The target is protein transport protein SEC13 homolog B from Mesangiospermae, or possibly one domain of it.

Target sequence: MPAQKIETGHQDIVHDVAMDYYGKRLATASSDATIKIIGVGSGSQHLATLSAHRGPVWEVAWAHPKFGSLLASCSYDGQVIIWKEGNPNEWQQAHVFNDHKSSAGWWLGHH

Starting minibinder: SIRFTIYIQIFLVKLPDGKLRLAYRALFYRYDDDDDDDDDDEKLLGEKVVFWDEDGNEVVVWR

Predicted structure:
Amino acid sequence: MPAQKIETGHQDIVHDVAMDYYGKRLATASSDATIKIIGVGSGSQHLATLSAHRGPVWEVAWAHPKFGSLLASCSYDGQVIIWKEGNPNEWQQAHVFNDHKSSAGWWLGHH
Amino acid sequence: SIRFTIYIQIFLVKLPDGKLRLAYRALFYRYDDDDDDDDDDEKLLGEKVVFWDEDGNEVVVWR
Repeated sequence: MPAQKIETGHQDIVHDVAMDYYGKRLATASSDATIKIIGVGSGSQHLATLSAHRGPVWEVAWAHPKFGSLLASCSYDGQVIIWKEGNPNEWQQAHVFNDHKSSAGWWLGHH
Repeated sequence: SIRFTIYIQIFLVKLPDGKLRLAYRALFYRYDDDDDDDDDDEKLLGEKVVFWDEDGNEVVVWR
């Protein structure tokens, strides 16, 4: 399939991207301390910006869909955040871990 | 202005056992479009190739 170019709208370097299981959405992690959720398909559509980290976000991962619509992120602020989608494209922090040794790799370790 | 872009490509990979597996490749760029007539200001920042396994989990093949 041809490559799709996506303008992220981030204000600083993108460190990681993760596509959801359905191939419909990307999560992007950036030095601007945000995560963006971007819809893909016949064009890119900005769906959400997740703003709770206090420093660069360097890893992001989707949970398996059997656990619901969940996303993990980690940052140099020392936090790992588990985000839960309530209403479509409305994300809230379900869990926050304040541990300098924690990472979004927690989700990768479950797979 | 400086922009941060991603090129994303979804493709099928044929495994040695004959099964087809979905995969994606993401390229991360820093893009400087303040330069006149300079289309080569795109700087590759990183690359990621990922498969979805049979259970739907991401398996990072390349980073």

Nothing here was measured at the bench: every structure and every outcome is a computed prediction.

## Round 1: I8S

The binder's I8 sits in its first strand, where its backbone hydrogen-bonds to that of target Q4. Its side chain rests against the target's Q4, I6, M19 and L26.

With serine there, the design scores level with the parent, and the edit is dropped. S8 keeps the backbone bond but gives up the side-chain packing, and binder Y24 loses a hydrogen bond to the backbone of target M19. The strand pairing may matter more at this position than the hydrophobic contact.

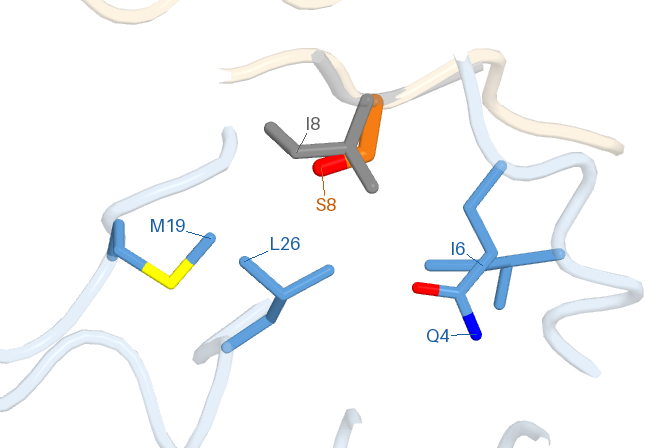
Binder edit I8S beside target Q4, I6, M19 and L26, with the old side chain gray, the new one orange and target residues blue. Here and below, any dashes link polar atoms that lie close in one sampled model; some don't hold up in repeat predictions, and the text doesn't count them.

## Round 2: I8T

The same isoleucine, with its largely hydrophobic neighbors, now becomes threonine, which is branched like isoleucine but smaller and polar.

Predicted binding is essentially unchanged, so the parent stays. T8 also keeps only the backbone bond to target Q4. Small gains elsewhere, including binder Y24 against target A18 and binder A26 against target V17, may offset the lost packing.

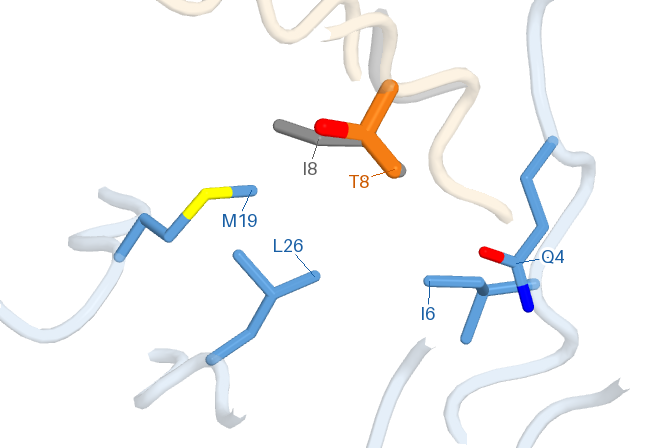
Binder edit I8T with target Q4, I6, M19 and L26.

## Round 3: F4W

Binder F4, earlier in the first strand, hydrogen-bonds through its backbone to target T8 and lays its ring against the target loop at Q11, D12 and I13.

Tryptophan is predicted to stabilize the complex, and this design becomes the parent. W4 keeps the bonds to T8 and touches D12 and I13, though no longer Q11. Binder F28 shifts its contact from target H15 to V14. The broader ring may cover the loop better, although the contacts alone don't show why it is favored.

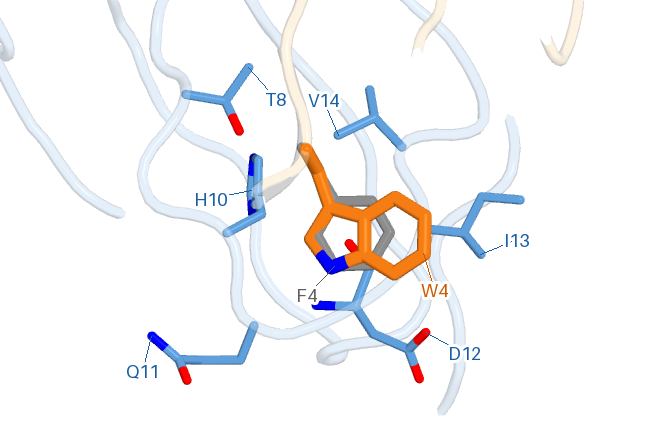
Binder edit F4W with target T8 and H10 through V14.

## Round 4: Q9A

Binder Q9 reaches the start of the target chain, hydrogen-bonding to the backbone of M1 and touching M1 and A3.

Trimming it to alanine makes no real difference to the prediction, and Q9 stays. A9 retains only the contact with target A3. A side-chain hydrogen bond to a chain end, which is often mobile and exposed to water, is probably worth little.

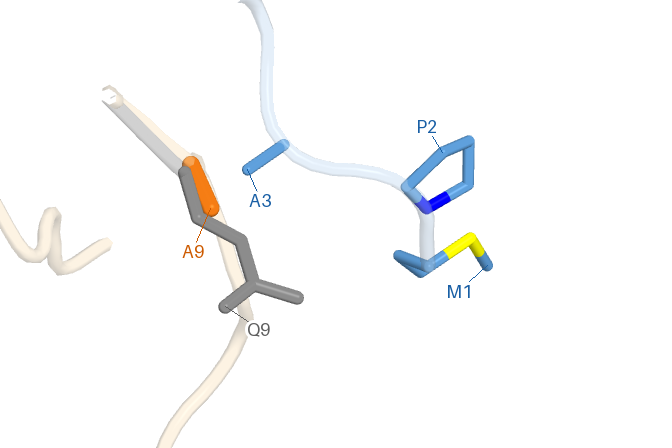
Binder edit Q9A with target M1, P2 and A3.

## Round 5: I8T + F28S + W52H + N57W

Alongside I8, this round changes the binder's F28 in the second strand, which covers target V14, D16 and V17. It also changes W52 in the third, which lies against target M19 and Y21, and N57 in the fourth, which grazes Y21.

The variant scores far below the parent and is discarded. It has no reliable modelled placement on the target, so there are no new contacts to read. I8T was neutral on the earlier parent, which points toward the other edits or the combination. Losing the large aromatic surfaces of F28 and W52 is one plausible cause.

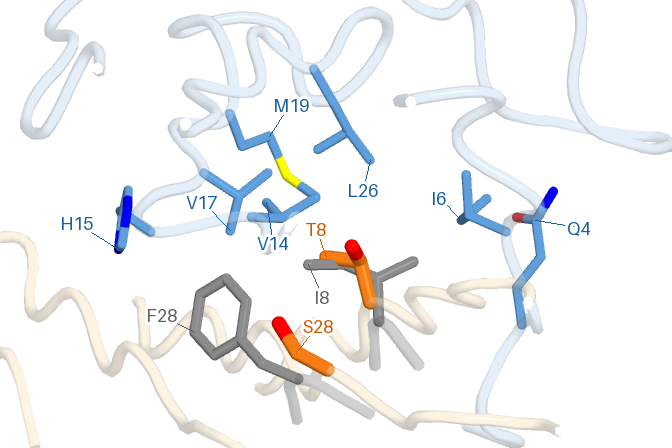
Binder edits I8T and F28S laid onto the parent's pose, with target Q4, I6, V14, H15, V17, M19 and L26.

## Round 6: I10T

Binder I10 lies further along the first strand, touching the target's M1 and M19.

The threonine version is predicted to bind more tightly and takes over as the parent. T10 keeps the M19 contact and lets go of M1. Elsewhere, binder W62 comes against target D16, while binder W52 leaves M19 and hydrogen bonds to target Y21 and H15 disappear. These changes offer no clear explanation, but a smaller, partly polar residue that still suits a strand may fit this edge of the interface better.

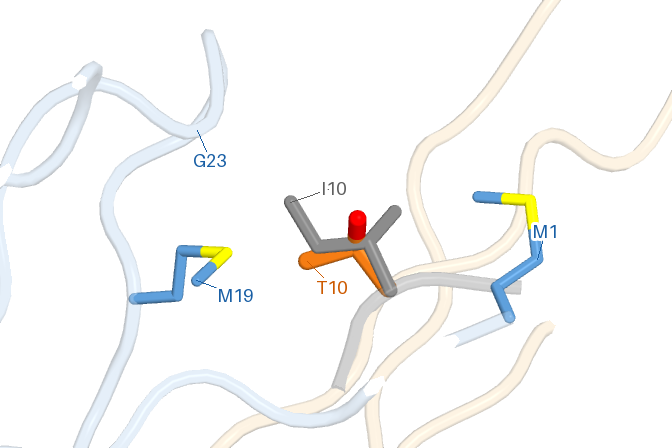
Binder edit I10T with target M1, M19 and G23.

## Round 7: Q9N + R21K + F28N + L45K

In the parent, binder Q9 contacts target M1 and A3, and R21 just brushes target Y21. Binder F28 covers target V14, D16 and V17, and L45 leans on target I13.

Together these edits are predicted to destabilize the complex severely, and none is kept. N9 touches only A3, and K21 has no lasting contact. N28 and K45 make hydrogen bonds to the backbones of target V14 and H15 respectively, but their predecessors' contacts with V17 and I13 are gone. The likely cost is trading hydrophobic cover for polar groups that water could satisfy just as well, though no edit is isolated.

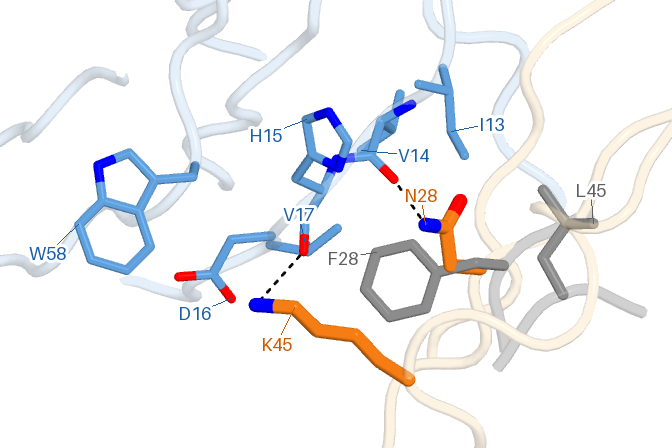
Binder edits F28N and L45K with target I13 through V17 and W58.

## Round 8: T5I + Y7E + A26V + D40A

In the binder's first strand, T5 touches target K5 and E7, while Y7 touches target A3 and K5. Binder A26, in the second strand, only just reaches target V17, and D40 is in a loop with no persistent target contact.

This set scores above the parent, and all four edits carry forward. I5 rests against target E7, binder E7 keeps the tyrosine's partners, V26 now meets target V17 properly, and A40 stays out of contact. Binder T10 gains a backbone bond with target M1, and binder Y31 a hydrogen bond to target K5.

Isoleucine and valine favor strands, valine may fill the space beside V17, and a glutamate complements the nearby lysine. Any of these could help, and the credit cannot be divided.

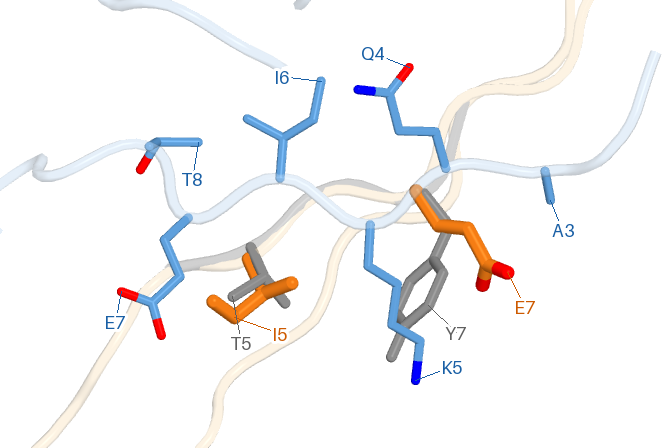
Binder edits T5I and Y7E with target A3 through T8.

## Round 9: T10F + Y24E + F28M + E42Q

Binder T10 pairs with the backbone of target M1 and touches M19. Binder Y24 lies against target A18 and M19 and hydrogen-bonds to the M19 backbone. F28 covers target V14, D16 and V17, and binder E42 forms a salt bridge with target K5.

The result falls far below the parent, with no dependable docked structure, and is set aside. The edits add bulk at position 10, put a charge by a hydrophobic patch, remove the ring at 28 and neutralize a salt-bridge partner. Each could plausibly contribute.

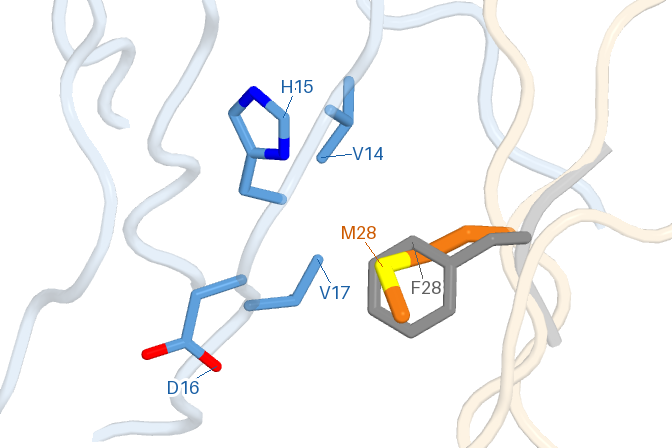
Binder edit F28M with target V14 through V17.

## Round 10: W4K

Binder W4 is bonded through its backbone to target T8, with its ring against D12 and I13.

Lysine is predicted to bind much more weakly, so tryptophan stays. K4 preserves the backbone bonds and actually touches more of the loop, from target H10 through V14, while binder L45 loses target I13. Even with the acidic D12 nearby, a thin, flexible, charged chain seems a poor substitute for a ring. The order of tryptophan, then phenylalanine, then lysine suggests that broad, rigid cover is what counts here.

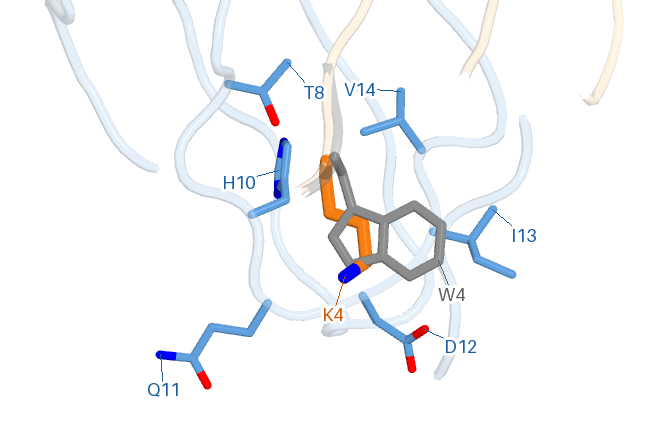
Binder edit W4K with target T8 and H10 through V14.

## Round 11: I6V + Q9R + Y24D + F28Y

Binder I6 pairs backbones with target I6 and nestles against that residue, T8 and V17. Binder Q9 contacts target M1 and A3, Y24 contacts target A18 and M19, and F28 spans target V14, D16 and V17.

A large destabilization is predicted, and the parent stands. V6 keeps the pairing but swaps its side-chain contact with target I6 for L26. Y28 adds a hydrogen bond to the target H15 backbone. R9 and D24 lose their predecessors' hydrogen bonds, and binder T10 comes away from both M1 and M19. A short, charged aspartate beside target M19 is a reasonable suspect, though the other edits may share the blame.

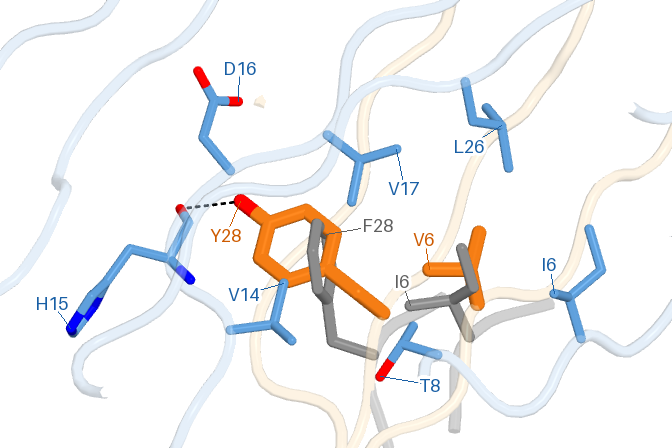
Binder edits I6V and F28Y with target I6, T8, V14 through V17 and L26.

## Round 12: I8V

In the current parent, binder I8 pairs with target Q4 and touches Q4, M19 and L26.

Valine scores on a par with isoleucine and is not adopted. V8 holds the backbone bond and the L26 contact, while binder T10 picks up a hydrogen bond to target M1 as Q9 loses one. As with serine and threonine, a smaller uncharged side chain appears sufficient when the backbone stays paired.

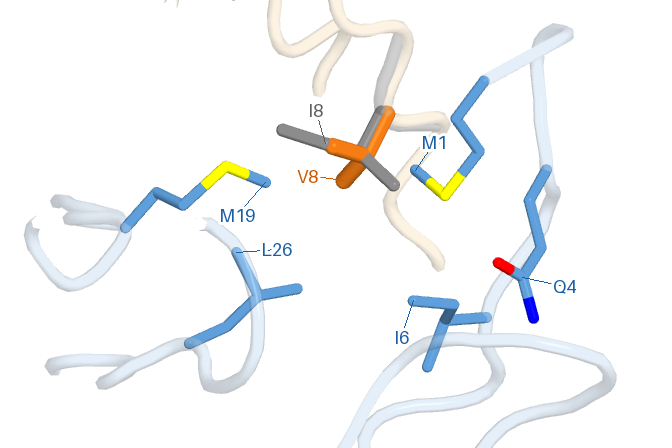
Binder edit I8V with target M1, Q4, I6, M19 and L26.

## Round 13: E47V

Binder E47 belongs to the third strand and makes no sustained contact with the target.

The edit is predicted to weaken binding and is dropped. V47 doesn't reach the target either. Binder W62 loses target D16, while binder W52 and G56 gain contacts with target Y21. The effect is presumably indirect, perhaps a shift in the binder's sheet, and the contacts don't settle it.

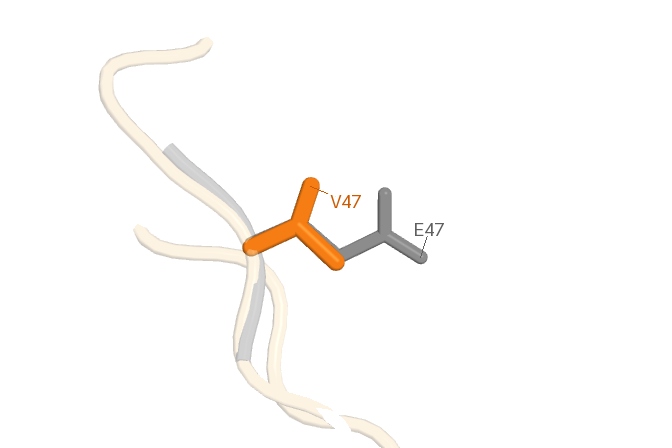
Binder edit E47V, with no target residue close enough to draw.

## Round 14: L12Q

Binder L12 lies in the first strand, beyond the stretch that contacts the target.

The prediction hardly moves, and leucine stays. Q12 likewise makes no regular contact, and the interface is unchanged. This position seems able to take either a hydrophobic or a polar residue.

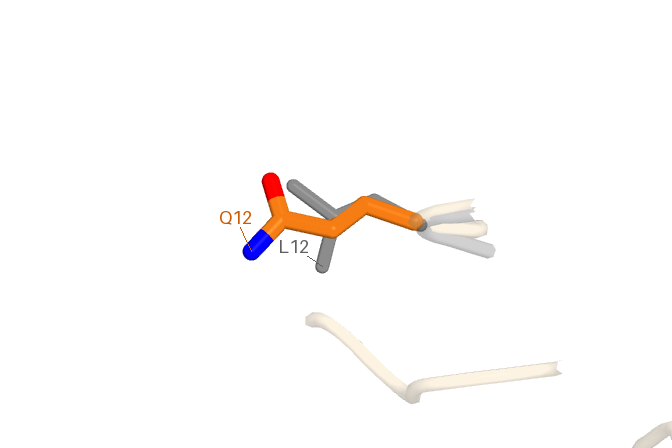
Binder edit L12Q, with no target residue near enough to appear.

## Round 15: I6D + I8E + R21L + E42R

Binder I6 and I8 pair with target I6 and Q4, and their side chains face a patch that includes target V17, M19 and L26. Binder R21 touches target Y21, and E42 is salt-bridged to target K5.

This variant scores far below the parent and is rejected, with no trustworthy pose to inspect. Burying acids against hydrophobic residues is probably costly, even though position 8 accepts small polar groups. An arginine at 42 could also repel target K5. The round cannot separate these effects.

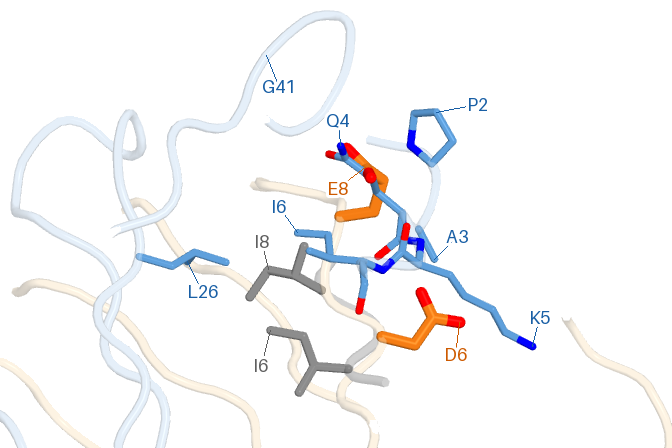
Binder edits I6D and I8E laid onto the parent's pose, with target P2 through I6, L26 and G41.

## Round 16: E7S

Binder E7, introduced in round 8, lies against target A3 and K5.

Serine leaves predicted binding about where it was, and the parent is retained. S7 only skims target A3, Q4 and K5. Binder Y29 moves against K5, and T10 loses its backbone bond with target M1. The negative charge at position 7 therefore seems dispensable.

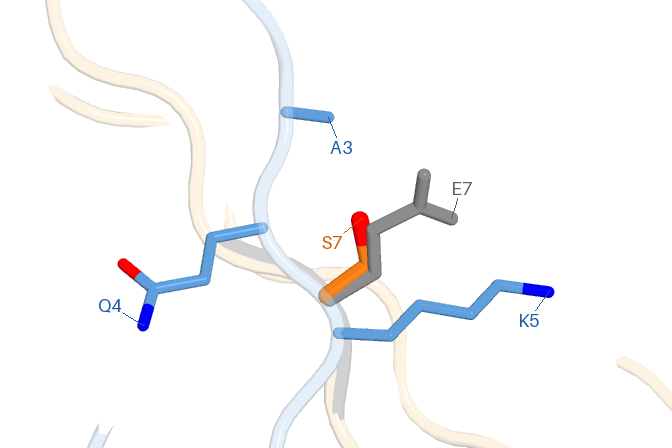
Binder edit E7S with target A3, Q4 and K5.

## What the predictions favor

The best design is the one from round 8, carrying F4W + T5I + Y7E + I10T + A26V + D40A. It scores far above the starting design, and its interface is predicted with confidence.

Final minibinder: SIRWIIEIQTFLVKLPDGKLRLAYRVLFYRYDDDDDDDDADEKLLGEKVVFWDEDGNEVVVWR

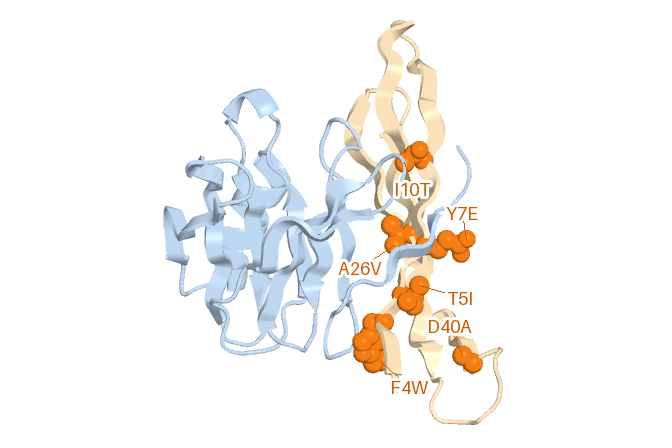
The final complex, with the target pale blue, the binder pale orange and side chains that differ from the start as orange spheres.

The predictions favor a binder strand that pairs with the start of the target chain, with the backbones of binder positions 4, 6 and 8 meeting target T8, I6 and Q4. Position 4 does best with a large aromatic against target D12 and I13, and position 10 prefers threonine to isoleucine beside target M19. Position 8 accepts smaller uncharged residues, and positions 7, 9 and 12 each tolerate a quite different side chain.

Around that strand, the best design covers the target's I13 to M19 stretch with hydrophobic and aromatic side chains: binder I6, Y24, V26, F28 and L45. Salt bridges join binder R3, E42 and K48 to target E7, K5 and D16 respectively. These residues are sensible to keep, although none was tested alone. Every variant that replaced F28 scored far lower, but always with other edits present.

The predictions argue against lysine at position 4 and against valine at 47, even though that position makes no steady target contact. Less certainly, because the evidence comes from combined edits, they argue against acids at 6, 8 or 24 and against trading hydrophobic cover at 28 and 45 for extra hydrogen bonds.